Designing a minibinder against a UspA domain-containing protein

The chemical problem at this site is to cover exposed hydrophobic side chains, spread over a helix and a nearby loop, while accommodating the acidic residues and backbone polar groups beside them. The target is a UspA domain-containing protein from Sedentaria, and the binder has 84 residues. All structures here are computer models, and the binding effects are predicted from them rather than measured.

Target sequence: MAQKGNTNPLIIIGVDHSKLAEEALKYYIKHIHRKNYRILLVHVIELPDMTHARQAYLSPYALSELWNEELVKSKTLEEKLIAILAESDITDVKMRAEGGLKPGQVLCSVAVEEKAVMIVMGTRGMGKLRRTILGSVSDFVVHHAACPVVVCRQAKEEESEMEN

Starting binder: SKPAETAREMLSRLSQREPVSEEFVLVLLEIVLEVGKEEFLREFIDILEKRIDVIEKNHPDSPEGKKALALYRSSIARLRKALQ

This is the structural model for those sequences.
């Protein structure tokens, strides 16, 4: 029974196409990762709320189109992130693209299902200096996850060197 | 057709592991019902029935299990009606 499963720790990393998610991945690689960790990248494809009376007019054809387009984007993301991890010799990596209404709930549910020992994710707050320390997704995960959560803050952007 | 290809792909995912969200199952349900192919309807029912059996044997009283059972049973009812 225990011999069927890999007992090495599983780390969930919440990902999307944003720079914040990529920075969280790079922080994980540099400061958190250990040789025996297994990585599960989780990309949440936001699906419409099918249970509300205001579920609008997305036809089954529109739903199919949405799903297929998001899967293509998710596959592109997977290839990019696996390549980044492979540059640091991290190859025990899988990705799940999960459809759901609420990304924070999806991340927490996957962590329970997979018995993850940690969730790593980025913050939201782009556009304003300190509008929020935690975005709504990371705030939900911190309050509801059954395992430790590492929320990686956006690195302060260097003003730059646009001189001269 | 594109919905039929999508139904095939989503059914394949569902057969491999439990969905983590109600919305995935509900979106798939609308697509399968629109496509209307008997093979998809029957396959979806079979998958959901197997998942119901697993939940009833292992965790029938958990809040998550009860919610999944309700979702799967209502989905099966709609699928069976479409087969008639």
């Amino acid at each position: 029974m225990a011999q069927k499963g890999n007992t090495n720790p599983l780390i969930i990393i919440g990902v999307d196409h944003s720079k914040l998610a990529e920075e969280a991945l790079k922080y994980y690689i540099k400061h958190i990762h250990r040789k025996n960790y297994r990585i599960l990248l989780v990309h949440v494809i936001e699906l419409p709320d099918m249970t509300h009376a205001r579920q609008a007019y997305l036809s089954p054809y529109a739903l199919s189109e949405l799903w297929n387009e998001e899967l293509v984007k998710s596959k592109t993301l997977e290839e990019k992130l696996i390549a980044i991890l492979a540059e640091s010799d991290i190859t025990d990596v899988k990705m799940r693209a999960e459809g759901g209404l609420k990304p924070g709930q999806v991340l927490c549910s996957v962590a329970v299902e997979e018995k993850a020992v940690m969730i790593v994710m980025g913050t939201r707050g782009m556009g304003k200096l300190r509008r929020t320390i935690l975005g709504s997704v990371s705030d939900f995960v911190v309050h509801h996850a059954a395992c430790p959560v590492v929320v990686c803050r956006q690195a302060k952007e260097e003003e730059s060197e646009m001189e001269n | 057709s594109k919905p039929a290809e999508t139904a095939r792909e989503m059914l394949s995912r569902l057969s491999q592991r439990e969905p983590v969200s109600e919305e995935f199952v509900l979106v798939l349900l609308e697509i399968v019902l629109e496509v209307g192919k008997e093979e998809f309807l029957r396959e979806f029912i079979d998958i959901l029935e197997k998942r119901i059996d697993v939940i009833e044997k292992n965790h029938p009283d958990s809040p998550e299990g009860k919610k999944a059972l309700a979702l799967y049973r209502s989905s099966i009812a709609r699928l069976r009606k479409a087969l008639q």

Initially, the binder's first two helices lie against the target helix carrying Pro60, Tyr61, Leu63, Ser64 and Trp67. Binder Met10 and Phe24 pack on Trp67, while Val27 and Ile31 cover Leu63. The second helix also reaches target loop residues Leu47, Met50 and Leu101. Each trial mutates the working design, meaning the best binder so far.

Trial 1. With p.Glu30Asp and p.Glu34Lys, both in the second helix, predicted affinity decreases sharply. Glu30 originally grazes target Met50, Pro60 and Leu63, and Glu34 rests on Pro60. The variant cannot be placed reliably, so its contacts are unknown. Aspartate has less reach and is a poorer helix former, while lysine reverses a charge; either could be responsible.

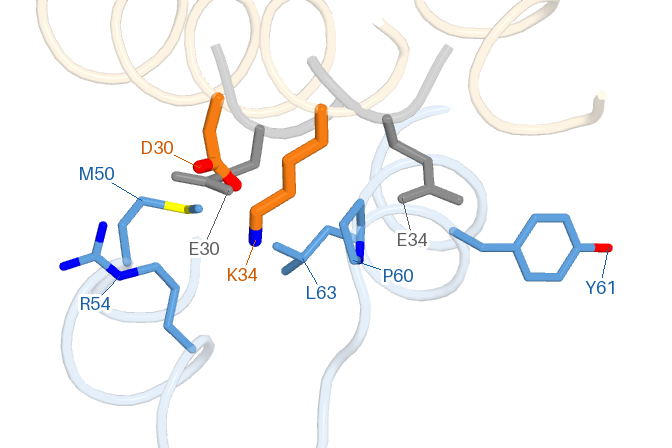
Binder p.Glu34Lys and p.Glu30Asp near target Met50, Pro60, Tyr61 and Leu63, with old side chains in gray, new ones in orange and target residues in blue. Each close-up shows one of several predicted models, with close polar atoms joined by dashes; some don't hold up in repeat predictions, and the text doesn't count them.

Trial 2. Combining p.Thr6Val, p.Arg13Gln, p.Ser21Glu and p.Glu30Asp is predicted to be strongly deleterious. In the first helix, Thr6 hydrogen-bonds to target Asn68 and Arg13 to the Ala97 backbone; Ser21, in the connecting loop, bonds to the Gly99 backbone. Valine lacks the hydroxyl, glutamine is shorter than arginine, and glutamate brings charge near target Glu98. These are plausible costs, but no dependable pose emerges to distinguish them.

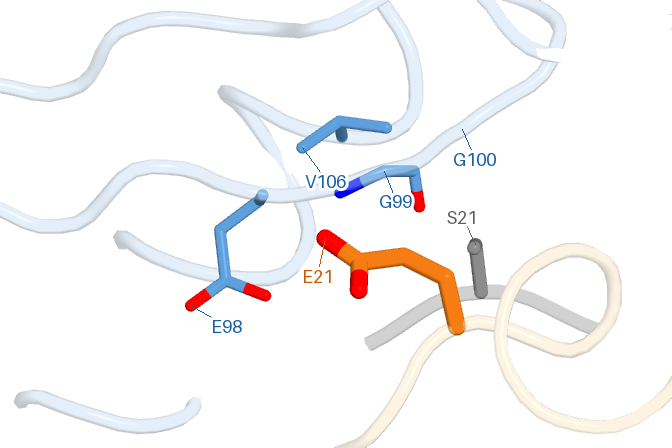
Binder p.Ser21Glu, overlaid on the earlier pose, near target Glu98, Gly99, Gly100 and Val106.

Trial 3. The modelled interaction gets much weaker with p.Glu23Met and p.Glu30Lys in the second helix. Glu23 packs on target Leu47 and Leu101 but lies near the like charge of Asp49, so methionine looks chemically reasonable. Yet the binding mode becomes uncertain, and the accompanying charge reversal at 30 prevents a verdict on methionine alone.

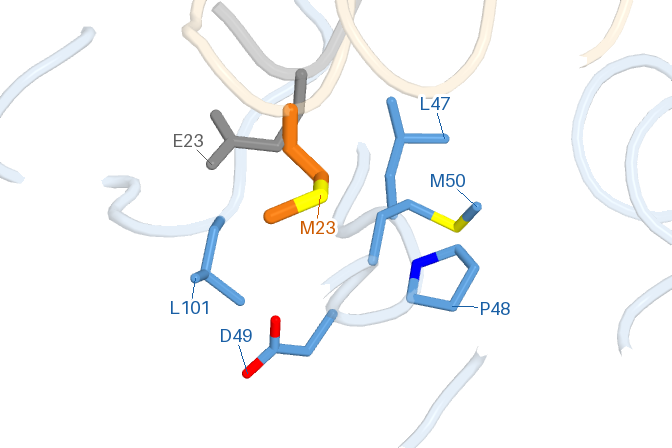
Binder p.Glu23Met beside target Leu47, Asp49, Met50 and Leu101.

Trial 4. Introducing p.Arg17Gly in the connecting loop and p.Phe44Met in the third helix decreases predicted affinity. Neither position touches the target consistently, before or after, so contacts do not explain this. Glycine may loosen the loop, or methionine may support the fold less well.

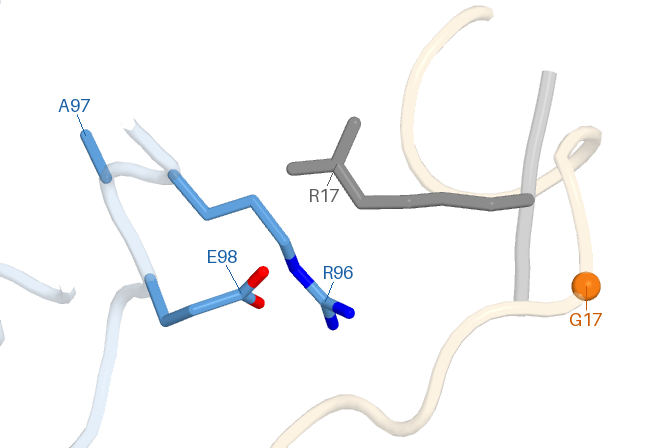
Binder p.Arg17Gly, shown with target Arg96, Ala97 and Glu98.

Trial 5. Together, p.Glu23Arg, p.Phe24Arg, p.Leu26Thr and p.Glu30Tyr make the modelled interaction far weaker. All lie in the second helix, where Phe24 packs on target Trp67 and Leu26 on Met50. Arginine at 23 could in principle pair with Asp49, but at 24 it replaces an aromatic contact with a charged group. With no trustworthy model of the complex, lost hydrophobic packing is only a possible explanation.

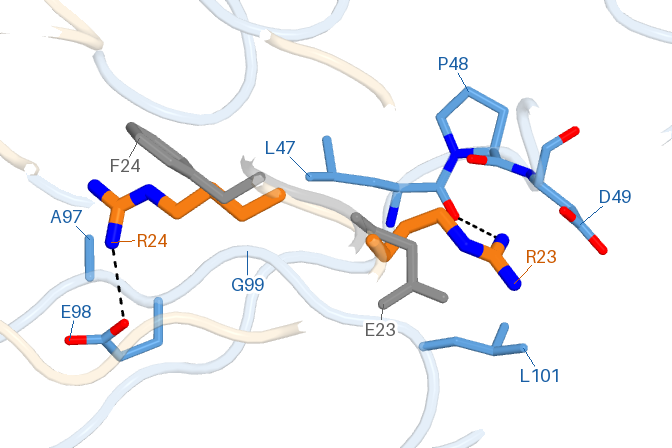
Binder p.Glu23Arg and p.Phe24Arg near target Leu47, Asp49, Glu98, Gly99 and Leu101.

Trial 6. The pair p.Pro3Val and p.Arg17Gln is predicted to be neutral. At the start of the first helix, valine keeps proline's contact with target Tyr61 and adds Ser64, to which binder Thr6 now hydrogen-bonds. Gln17, like the arginine, has no persistent partner. Extra contacts need not bring a predicted gain, and the starting binder remains the working design.

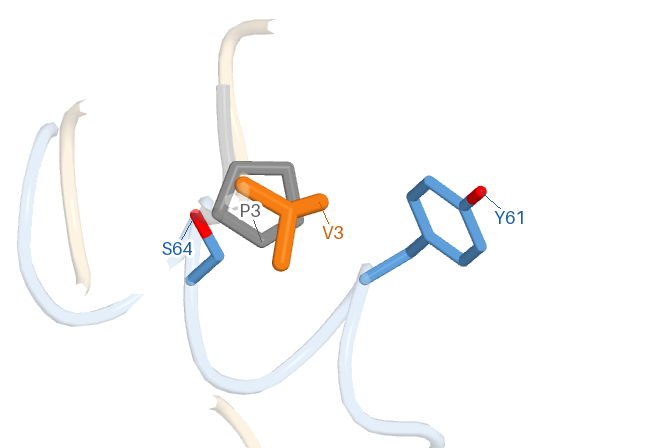
Binder p.Pro3Val beside target Tyr61 and Ser64.

Trial 7. A large decrease in predicted affinity follows p.Glu9Lys, p.Arg17Lys, p.Leu26Phe and p.Glu30Asp. Glu9, in the first helix, hydrogen-bonds to target Trp67 and packs on Leu71. Lysine cannot accept a hydrogen bond from the indole, and phenylalanine adds bulk beside Met50, but the variant has no convincing placement in which to check either effect.

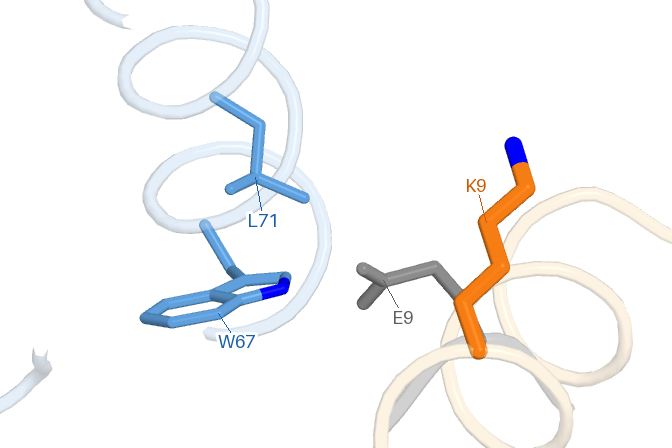
Binder p.Glu9Lys, superimposed on the earlier pose, with target Trp67 and Leu71.

Trial 8. The set p.Arg13Ile, p.Arg17Tyr, p.Phe24His and p.Glu30Asp is predicted to be highly deleterious. Arg13 and Phe24 both pack on target Trp67; isoleucine cannot make arginine's bond to Ala97, and histidine offers a smaller, more polar ring. The pose is again unresolved. Every variant containing Asp30 has fared this way, though always alongside other mutations.

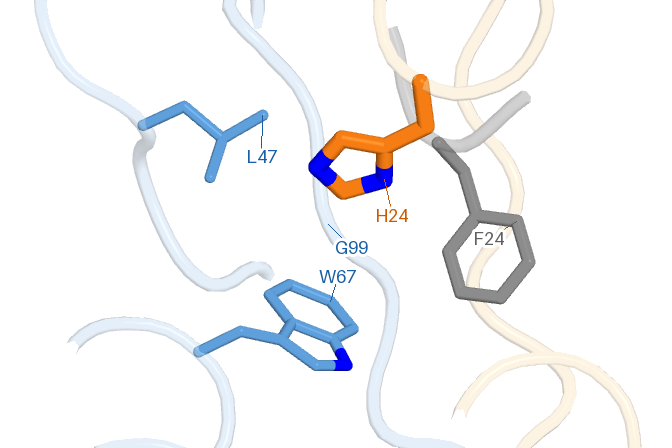
Binder p.Phe24His near target Leu47, Trp67 and Gly99.

Trial 9. With p.Glu9Gln and p.Arg17Gly, the modelled interaction gets much weaker. Glutamine keeps the hydrogen bond to target Trp67 but loses the Leu71 contact, while binder Glu30 settles against Leu63. Gly17 still has no stable contact. A neutral amide may be a poorer partner for the indole than a carboxylate, but Gly17 also appeared in trial 4 and may share the cost.

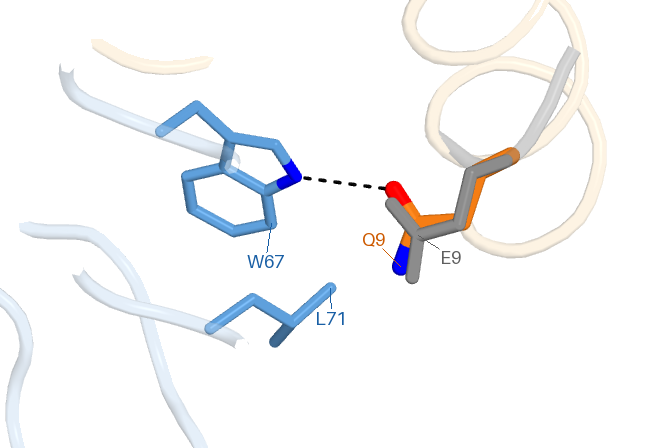
Binder p.Glu9Gln beside target Trp67 and Leu71.

Trial 10. Predicted affinity decreases steeply with p.Glu23Ile and p.Glu34Ala. Isoleucine removes the charge near target Asp49, and alanine trims the side chain resting on Pro60. No reliable pose results. As in trial 3, a variant that relieves the apparent repulsion at 23 shows no predicted benefit, although the second mutation clouds the reading.

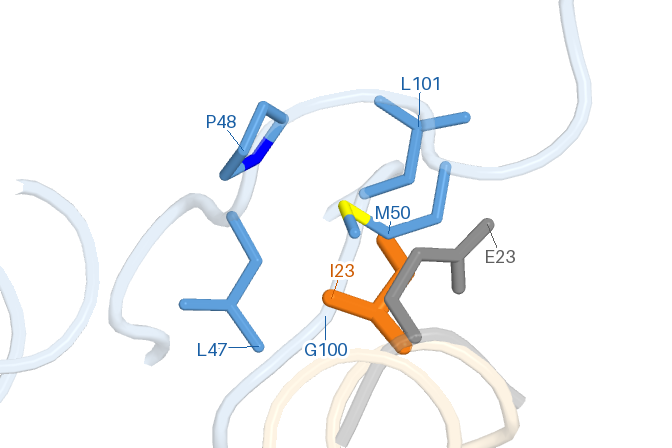
Binder p.Glu23Ile, laid onto the earlier pose, near target Leu47, Met50 and Leu101.

Trial 11. On introducing p.Val20Tyr and p.Leu26Lys, the modelled interaction gets stronger. In the connecting loop, Val20 only brushes target Glu98. Tyrosine extends across Arg96, Glu98, Val106, Ser109, Val110 and Glu113, hydrogen-bonding to Arg96 and Glu113. A ring with a polar tip suits this mixed surface. Lys26 keeps the Met50 contact, presumably through its aliphatic stem, and adds Thr51. Binder Ser21 switches its backbone partner from Gly99 to Leu101 and packs on Gly100, while Glu23 now touches Asp49. Tyrosine seems the likelier contributor, but is not tested alone. Both mutations enter the working design.

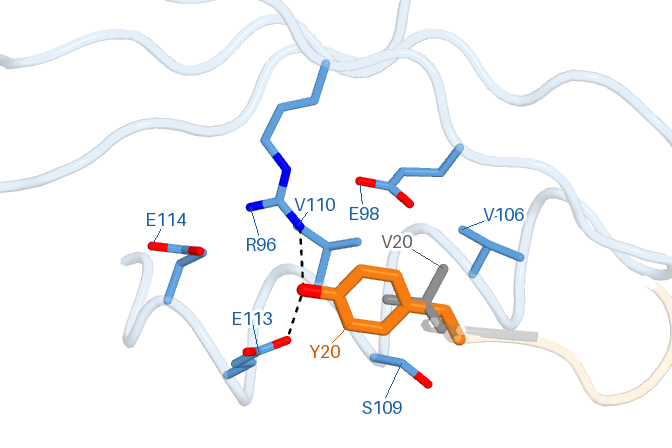
Binder p.Val20Tyr with target Arg96, Glu98, Val106, Ser109, Val110 and Glu113.

Trial 12. Adding p.Pro3Leu, p.Glu18Lys, p.Pro19Val and p.Glu30Val is predicted to be beneficial. Leu3 reaches target Pro60 as well as Tyr61, and Val30 packs on Pro60 and Leu63, a hydrophobic patch that glutamate only skimmed. The loop positions previously lacked steady partners; now Lys18 lies against Glu113, a suitable charge match, and Val19 lightly touches the same region. Binder Thr6 trades its Trp67 contact for a hydrogen bond to Ser64, Tyr20 loses its bond to Glu113, and Ser21 leaves Gly100. The credit cannot be divided, and all four mutations are carried forward.

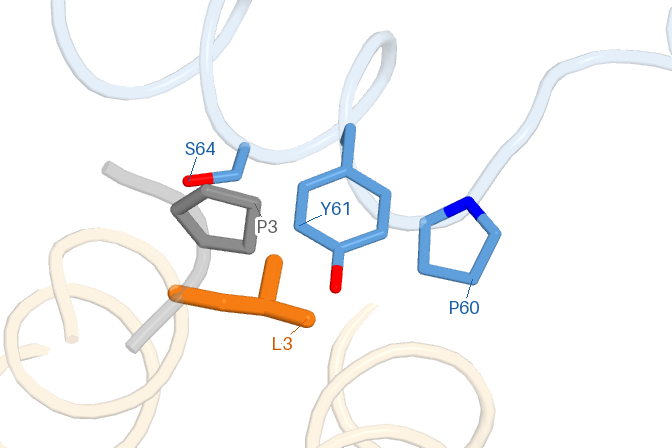
Binder p.Pro3Leu near target Pro60, Tyr61 and Ser64.

Trial 13. Predicted affinity decreases with p.Glu23Asp and p.Val30Thr. In the working design, Glu23 hydrogen-bonds to the target Met50 backbone. The shorter aspartate loses that bond and the packing on Asp49, yet stays near its negative charge. Thr30 retains Pro60 and Leu63 but presents a hydroxyl to nonpolar partners. Either mutation could account for the loss, and neither is kept.

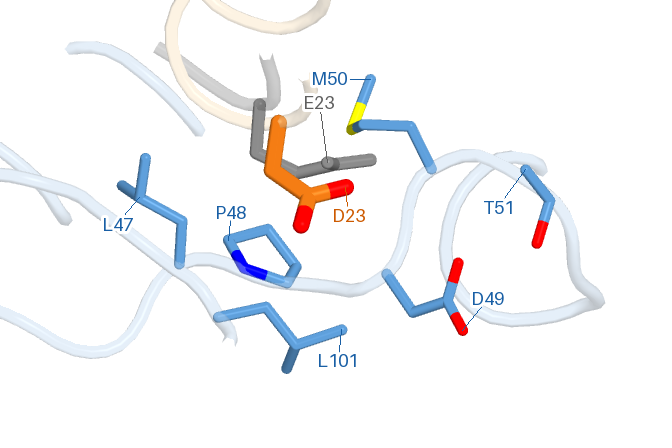
Binder p.Glu23Asp beside target Leu47, Asp49, Met50 and Leu101.

Trial 14. The combination of p.Arg13Ile and p.Glu34Tyr is predicted to be strongly deleterious. Ile13 still packs on target Trp67 but gives up the hydrogen bond to the Ala97 backbone. Tyr34 touches Pro60 and Tyr61, just as glutamate does in the working design. The missing bond is the visible difference, suggesting that arginine usefully links the target's helix and strand, though tyrosine may carry its own cost.

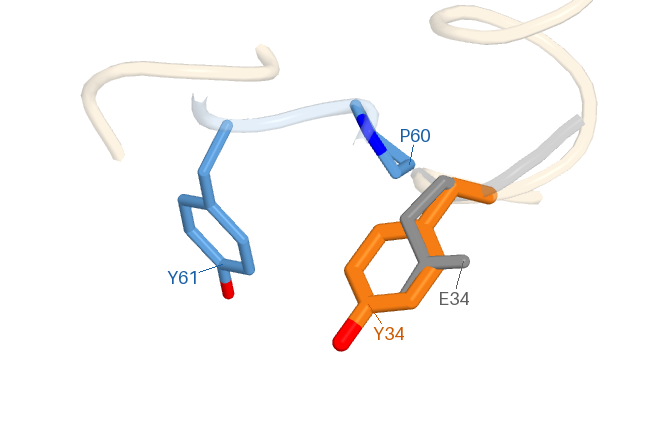
Binder p.Glu34Tyr against target Pro60 and Tyr61.

Trial 15. The modelled interaction gets far weaker with p.Thr6Asn, p.Arg13Glu, p.Glu23Pro and p.Phe24Tyr. The binder shifts on the target. Asn6 bonds to Ser64 and Glu65 instead of Ser64 and Asn68, and Glu13 leaves Trp67 and Ala97 for Leu71 and a salt bridge with Lys75. Pro23 touches only Gly99, while Tyr24 keeps Trp67 but exchanges Leu47 and Gly99 for Leu71. Binder Glu9 loses its bond to Trp67, and Val30 loses Leu63. The new interactions apparently cannot replace the old network, and the working design stands.

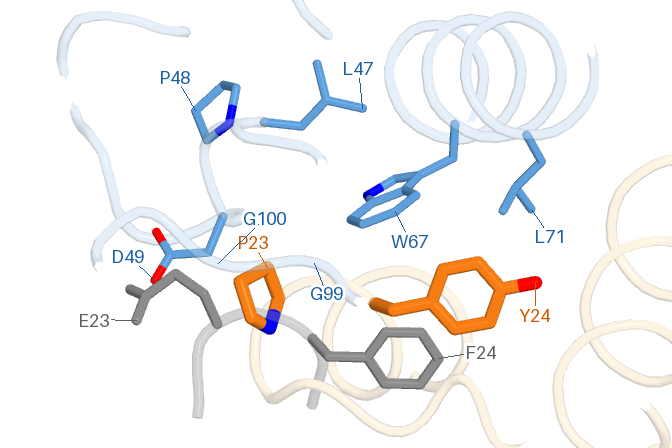
Binder p.Glu23Pro and p.Phe24Tyr near target Leu47, Asp49, Trp67, Leu71 and Gly99.

The best design overall comes from trial 12 and carries p.Pro3Leu, p.Glu18Lys, p.Pro19Val, p.Val20Tyr, p.Leu26Lys and p.Glu30Val. Its predicted affinity exceeds that of the starting binder, and its interface is modelled with confidence.

Final binder: SKLAETAREMLSRLSQRKVYSEEFVKVLLVIVLEVGKEEFLREFIDILEKRIDVIEKNHPDSPEGKKALALYRSSIARLRKALQ

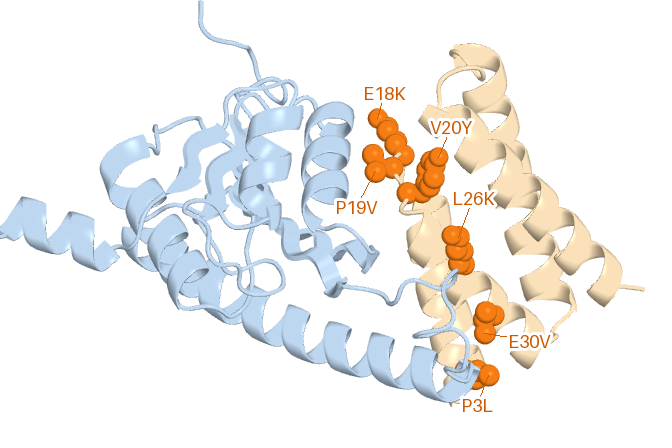
The final complex, with the target in pale blue, the binder in pale orange and side chains that differ from the start as orange spheres.

The predictions favor a binder that surrounds target Trp67 with nonpolar packing from Met10 and Phe24 and a carboxylate from Glu9, while Arg13 reaches past it to the Ala97 backbone. They favor aliphatic side chains at 3, 27, 30 and 31 along the target's Pro60 to Leu63 patch, and a small hydrogen-bonding residue, Thr6, at Ser64 and Asn68. Position 23 appears to need glutamate's reach to the Met50 backbone despite nearby Asp49, while lysine can cover Met50 from 26. In the connecting loop, the preferred combination has tyrosine at 20 and basic residues facing target acids: Lys18 at Glu113, and Arg17, which forms a salt bridge with Glu98 in the final model despite nearby Arg96. The models argue against glycine at 17, aspartate or threonine at 30, and replacing Glu9, Arg13, Glu23, Phe24 or Glu34. Since mutations always come in groups, each of these preferences remains an inference.